The target is the ribosome maturation factor RimM PRC barrel domain-containing protein from Candidatus Cloacimonadota.

Target sequence: MESSDLIGIGRLGGSDPDGFHRVLVKPRFRAFFEDVTSVFLIFNSHRVFYVTICERKVKDQKILVRFAEDGIEAERRLHKETIVAIDPVDMEEDETLDYLLGYKVIFAEQDLGEVRNYFHNNAQYVLEIEMPDGSELLVPFVDHYVQAVLEDPGVIALENVQDLIDLALTPTK

Starting minibinder: MVARFSKEGGYTEIEASEKDLKRLKELIDRDDYEGVYEYLKKLSPNGRVILFEVIYRFFKRTLKNLQ

Predicted starting complex, target first:
Amino acid sequence: MESSDLIGIGRLGGSDPDGFHRVLVKPRFRAFFEDVTSVFLIFNSHRVFYVTICERKVKDQKILVRFAEDGIEAERRLHKETIVAIDPVDMEEDETLDYLLGYKVIFAEQDLGEVRNYFHNNAQYVLEIEMPDGSELLVPFVDHYVQAVLEDPGVIALENVQDLIDLALTPTK
Amino acid sequence: MVARFSKEGGYTEIEASEKDLKRLKELIDRDDYEGVYEYLKKLSPNGRVILFEVIYRFFKRTLKNLQ
């Protein structure tokens, strides 16, 4: 088992009167988050909860969750930020990027093509994108390059990839 | 450090000082699985340890760079 630090997937917001917390989920983890059952809440380096999501809903495009445990809002208020995180092992069980296959890819309002495959290189996932001319573009699936992942319709918006695109395209006359 | 690991039907709460964290790291580095379990029981205020594999992976990750 190869270990790394827990993966931060978002931040925990305050609760409403019904006990639902907003969770600001990073775009690349939104599909994964829909099915996750337990998460870590990291309040600081010395205080961490591992908690169960017992109910979830979407309201006004906001992701809301209720936890099975008491005391989470009281603890959250004591800290300037609460990170929502997961164990990397849970990502492996989901075969995590199959849901992106066939997604349209855009950069700077341009169509870059479609996700055709992906792989994991011991450090990170890498998307294999077929560009309109048939060329292949490899983009690491990390926040530096991935601005947003939208569902219905499936779209990945990239940033900072111009040099990668330039390298992937063979200059032609 | 205070860590609380909850699942339906129970929880494990770990209250660990810097000395405790160093001891846990030593046990984990030796692959002393049973030693870690017994030490966690000592740190748990209610003497309970559930979710041991989750807790073990958590400490193995978070303590790997501890001096």

All structures and binding changes here come from computer predictions, not lab measurements.

## Mutant 1: Gly10, Glu18 and Thr62

Problem: What do Gly10→Lys in strand 2, Glu18→Asp in helix 1 and Thr62→Ile in helix 3 do to the starting binder, our first reference?

Solution: Predicted binding is improved. None of these positions makes steady contact with the target before or after, so contacts don't explain the gain, and no single mutation can take the credit. All three carry forward into the new reference.

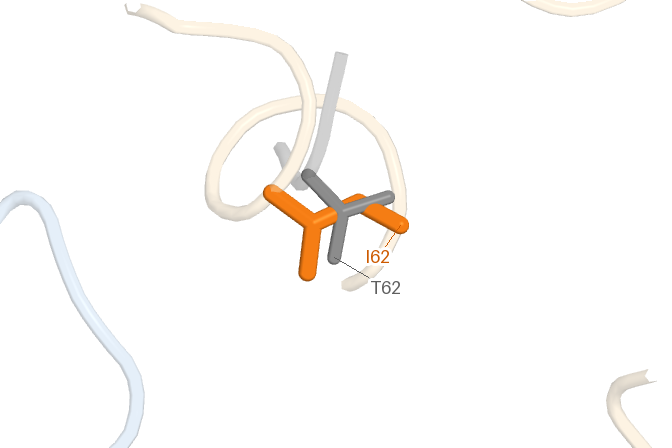
Thr62→Ile, with the old side chain gray and the new one orange; target residues, blue in other close-ups, are too distant to appear. Here and below, any dashes link polar atoms that lie close in one sampled model; the text counts only contacts that most of the models share.

## Mutant 2: Val2 and Ile50

Problem: How does the binder fare with Val2→Thr in strand 1 and Ile50→Phe in a loop?

Solution: It is predicted to bind better and becomes the reference. Position 2 keeps its backbone hydrogen bonds to target His46 and Val48, but where valine rests against target Arg47, the similarly shaped, polar threonine hydrogen-bonds to it. Binder Ala3 also settles against target Val48, while position 50 has no lasting target contact either way. The added hydrogen bond plausibly helps, though the two mutations aren't separated.

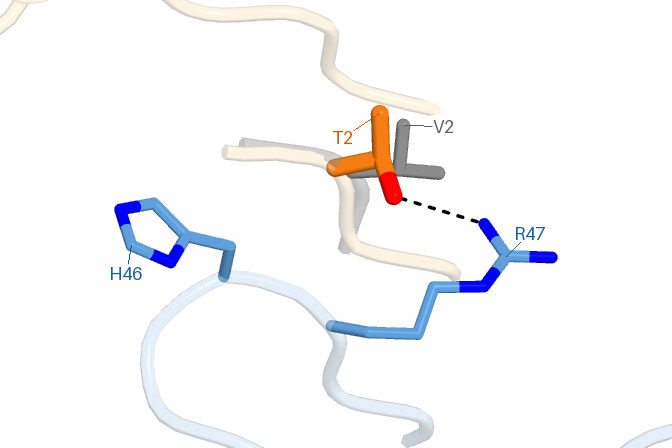
Val2→Thr beside target His46 and Arg47.

## Mutant 3: Thr2, Asp18 and Ile62

Problem: What if the reversions Thr2→Val and Asp18→Glu are combined with Ile62→Val?

Solution: This is a poorer predicted binder, so the reference stands. The hydrogen bond to target Arg47 gives way to simple packing, and binder Ala3 loses touch with target Val48. Binder Val62 and Met1 both pick up contact with the target's own Met1, and position 18 stays out of the interface. The result fits a useful role for Thr2 without proving it.

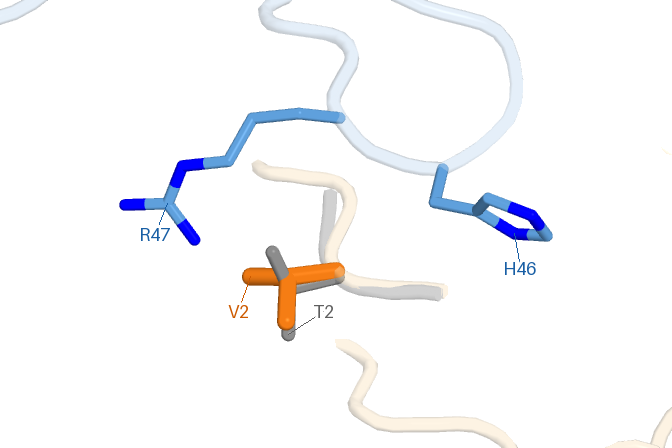
Thr2→Val near target His46 and Arg47, with the old binder overlaid on the new pose.

## Mutant 4: Phe58 and Arg61

Problem: What follows from Phe58→Ile and Arg61→Ala, both in helix 3?

Solution: Predicted binding is sharply reduced, and no reliable complex emerges. In the reference, Phe58 lies against the target's hydrophobic Leu6, Phe40 and Val48, while Arg61 forms a salt bridge with target Asp87 and touches Asp5 and Pro88. Isoleucine probably covers that patch less well, and alanine cannot form the bridge. Either loss could be responsible.

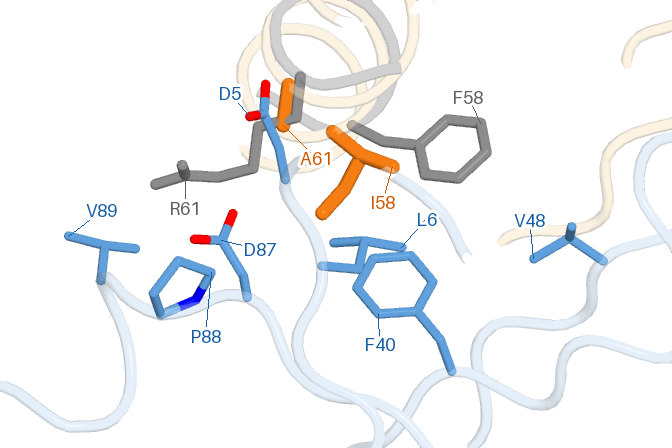
Phe58→Ile and Arg61→Ala overlaid on the reference pose, near target Leu6, Phe40, Val48 and Asp87.

## Mutant 5: Ser6 and Leu51

Problem: What is the effect of Ser6→Thr in strand 1 together with Leu51→Met in a loop?

Solution: The mutant is predicted to bind much worse. Like serine, Thr6 hydrogen-bonds through its backbone to target Tyr50 and touches Glu69. Like leucine, Met51 leans on target Tyr50. Only the contact between binder Ala3 and target Val48 disappears, which hardly explains so large a drop.

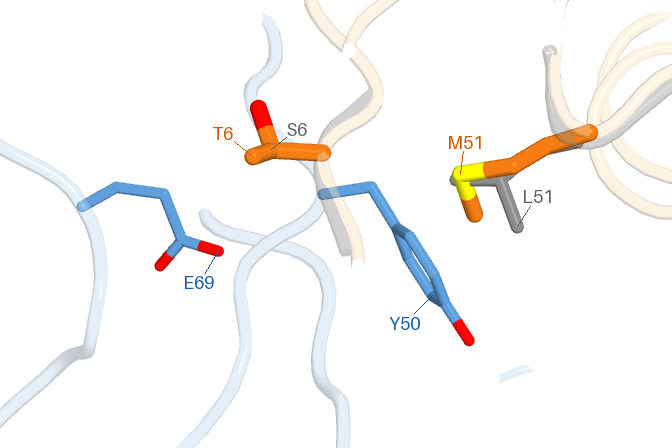
Ser6→Thr and Leu51→Met with target Tyr50 and Glu69.

## Mutant 6: Arg61

Problem: What does Arg61→Asp do on its own?

Solution: It is expected to reduce affinity greatly, and the binder can no longer be placed with confidence. A long, positive side chain that pairs with target Asp87 and lies against Asp5 becomes short and negative. The likely cause is a lost salt bridge, compounded by repulsion from those acidic residues.

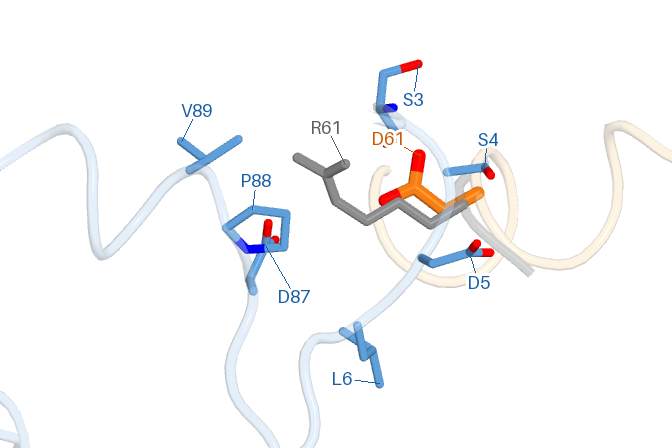
Arg61→Asp among target residues including Asp5, Asp87 and Pro88.

## Mutant 7: Met1, Ile62 and Lys64

Problem: How about Met1→Tyr at the start of strand 1, with Ile62→Val and Lys64→Ser in helix 3?

Solution: Together they are predicted to destabilize the complex substantially. Tyr1 keeps methionine's contact with target His46 and adds Ser45, and binder Thr2 gains packing against target Arg47. Position 62 remains without a steady partner. Lys64 grazes target Asp5, whereas Ser64 grazes Ser4. Removing a positive charge near an aspartate may matter, but the contacts offer no clear explanation.

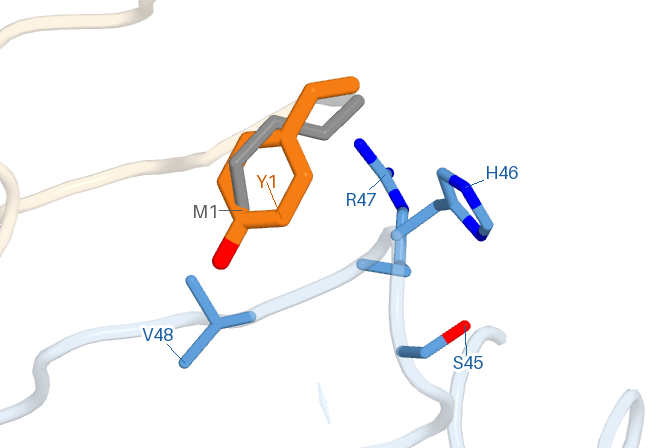
Met1→Tyr alongside target Ser45, His46, Arg47 and Val48.

## Mutant 8: Val54

Problem: What happens with Val54→Arg in helix 3?

Solution: Predicted binding is reduced. Arginine retains valine's packing against target Tyr50, adds a hydrogen bond to it, and forms salt bridges with target Asp87 and Asp90. Meanwhile, binder Ala3 loses contact with target Val48. Perhaps fitting a long, charged side chain into a spot suited to a small nonpolar one costs more than the new interactions repay.

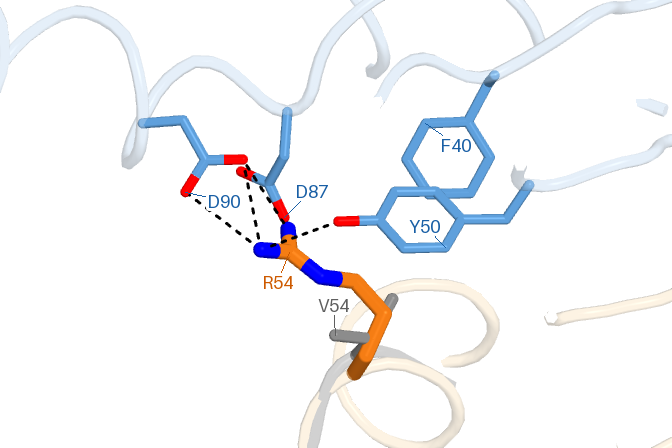
Val54→Arg with target Phe40, Tyr50, Asp87 and Asp90.

## Mutant 9: Ser6 and Phe58

Problem: What comes of pairing Ser6→Thr with Phe58→Ala?

Solution: The result is a far poorer predicted binder, with no dependable bound arrangement. Alanine removes the ring that covers target Leu6, Phe40 and Val48, making it a natural suspect. However, Ser6→Thr also appears in the large drop of mutant 5, so it may share the blame.

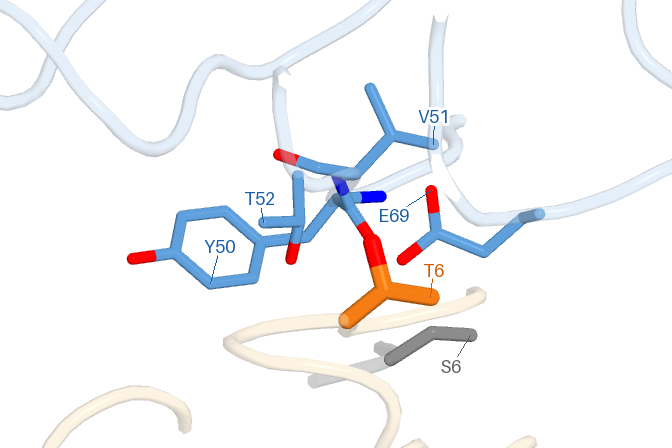
Ser6→Thr overlaid on the reference pose, near target Tyr50, Val51, Thr52 and Glu69.

## Mutant 10: Arg57 and Arg61

Problem: How does the binder respond to Arg57→Lys and Arg61→Glu, a turn apart on helix 3?

Solution: It is predicted to bind far worse. In the reference, both arginines form salt bridges with target Asp87, and Arg57 also touches Val89. Lys57, though still positive, scarcely reaches Asp87. Glu61 stays against target Asp5 and Pro88 but brings a negative charge close to Asp87. Trading both bridges for repulsion probably explains the drop.

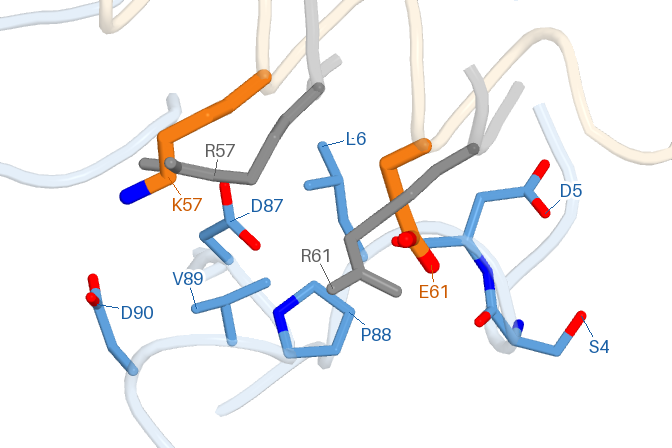
Arg57→Lys and Arg61→Glu near target Asp5, Asp87, Pro88 and Val89.

## Mutant 11: Arg57, Arg61 and Ile62

Problem: What if Arg57→Lys comes with Arg61→Ile and Ile62→Ser?

Solution: Predicted binding falls steeply, leaving no trustworthy pose to inspect. Isoleucine cannot reproduce Arg61's salt bridge to target Asp87. Since no negative charge is introduced, losing the arginines may be damaging even without repulsion, although Ser62 could also contribute.

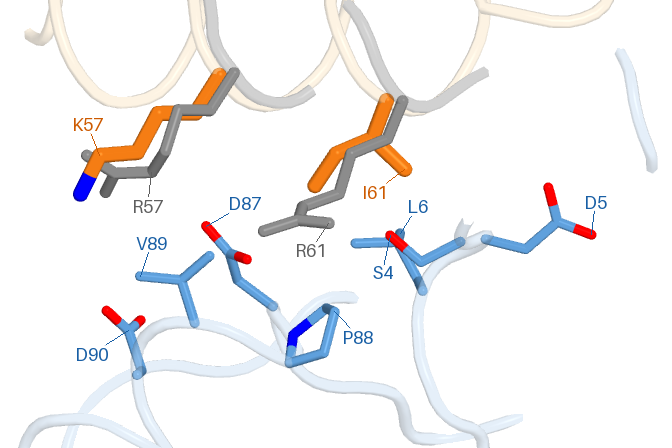
Arg57→Lys and Arg61→Ile with target Asp5, Asp87, Pro88 and Val89.

## Mutant 12: Leu51

Problem: What does the single loop mutation Leu51→Gln do?

Solution: It is expected to reduce affinity. Glutamine still lies against target Tyr50, but the contact between binder Ala3 and target Val48 is lost. A polar amide is probably a less suitable partner for the tyrosine ring than leucine's branched hydrocarbon.

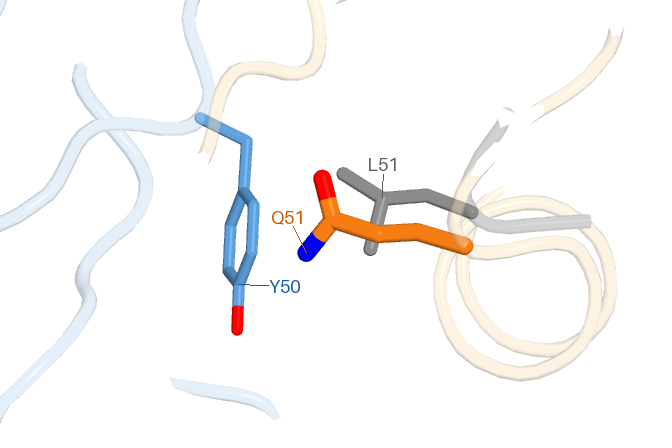
Leu51→Gln next to target Tyr50.

## Mutant 13: Leu51 again

Problem: And what about an aromatic residue there, with Leu51→Tyr?

Solution: This mutant is predicted to bind much worse, and its placement on the target becomes uncertain. The rigid ring may not fit where leucine meets target Tyr50. Alongside the glutamine and methionine mutants, the latter with a second mutation, this suggests that leucine's shape matters as well as its hydrophobicity.

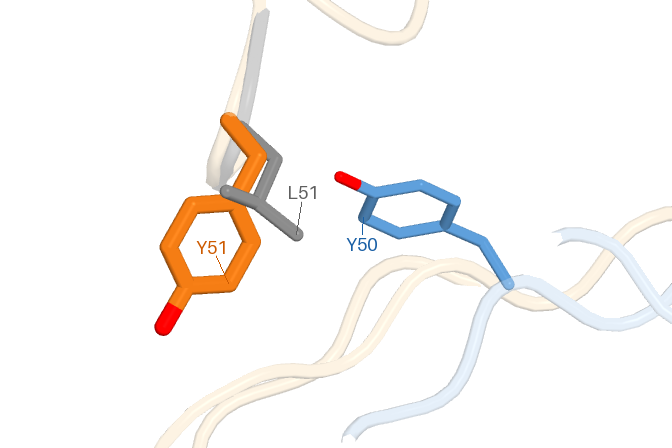
Leu51→Tyr overlaid on the reference pose beside target Tyr50.

## Mutant 14: Arg48

Problem: What is the effect of reversing a charge in a binder loop with Arg48→Glu?

Solution: It is expected to enhance affinity, and this mutant replaces mutant 2 as the reference. Neither side chain makes sustained contact with the target. Elsewhere, binder Arg61 gains a hydrogen bond to the backbone of target Ser3. The benefit may be indirect, but the contacts don't reveal how it arises.

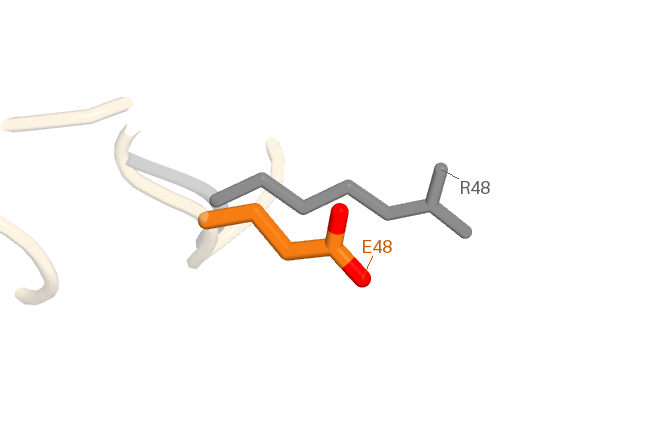
Arg48→Glu, with no target residue near enough to show.

## Mutant 15: Thr2, Val54 and Arg61

Problem: How do Thr2→Leu, Val54→Tyr and Arg61→His fare together?

Solution: They are predicted to destabilize the complex severely, and no convincing pose is found. Leucine lacks threonine's hydroxyl for bonding to target Arg47, and tyrosine adds bulk where valine meets target Tyr50. Histidine, shorter than arginine and mostly neutral, is unlikely to preserve the links to target Asp87 and Ser3. Any of these could contribute.

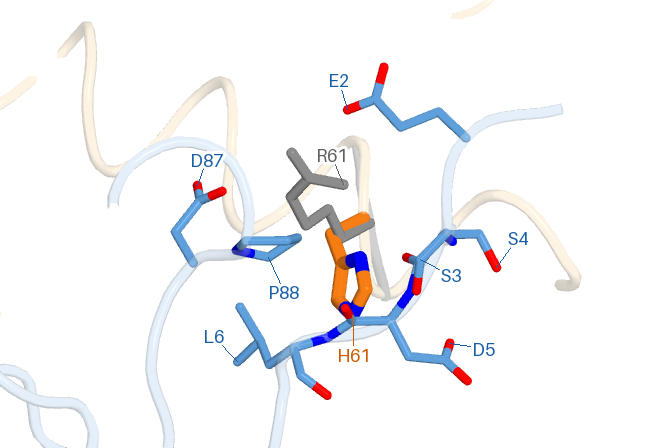
Arg61→His overlaid on the reference pose, near target Ser3, Ser4, Asp5, Asp87 and Pro88.

## Mutant 16: Lys7

Problem: What does the charge reversal Lys7→Asp do in strand 1?

Solution: Predicted binding is reduced, so the reference stays. Lysine brushes target Ser38, Thr52 and Glu69, whereas aspartate brushes only Thr52. Binder Ala3 also parts from target Val48, and binder Arg61 from target Ser4. A negative charge near Glu69 may be unfavorable even at the interface's rim.

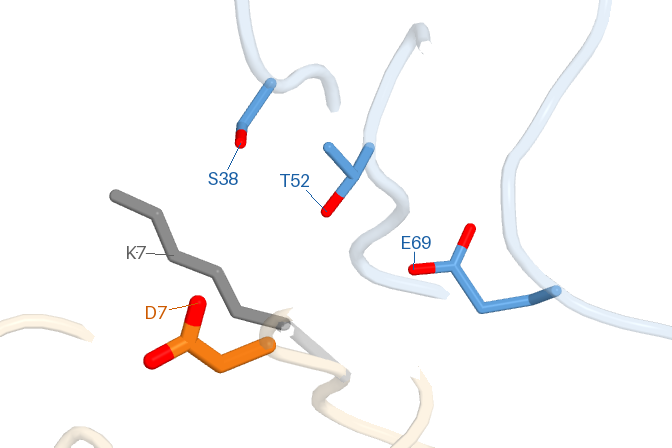
Lys7→Asp with target Ser38, Thr52 and Glu69.

## What the target wants

The best design is mutant 14, a far better predicted binder than the start, with a confidently modelled interface. It carries Val2→Thr, Gly10→Lys, Glu18→Asp, Arg48→Glu, Ile50→Phe and Thr62→Ile.

Final sequence: MTARFSKEGKYTEIEASDKDLKRLKELIDRDDYEGVYEYLKKLSPNGEVFLFEVIYRFFKRILKNLQ

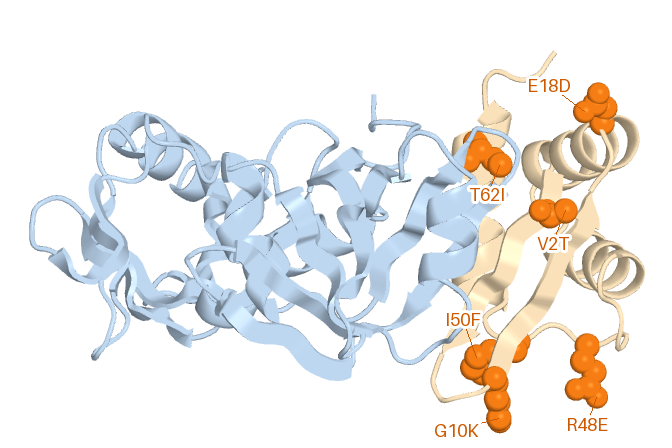
The final complex, with the target pale blue, the binder pale orange and side chains that differ from the start as orange spheres.

The predictions favor a binder strand whose residues 2, 4 and 6 pair backbone to backbone with target His46, Val48 and Tyr50. Threonine appears useful at position 2, where it also hydrogen-bonds to target Arg47.

Beside that strand, they favor closely fitted nonpolar side chains: Leu51 and Val54 against target Tyr50, and aromatic Phe58 over target Leu6, Phe40 and Val48, although Phe58 is never changed alone. Binder Phe5, which is untested, also meets target Phe40 and Tyr50. On helix 3, they favor arginines at 57 and 61 to pair with target Asp87, with the strongest evidence for Arg61. Away from the interface, glutamate is preferred to arginine at binder position 48.

The predictions argue against acidic residues at binder positions 7 and 61, glutamine or tyrosine at 51, and arginine at 54, even though it adds salt bridges.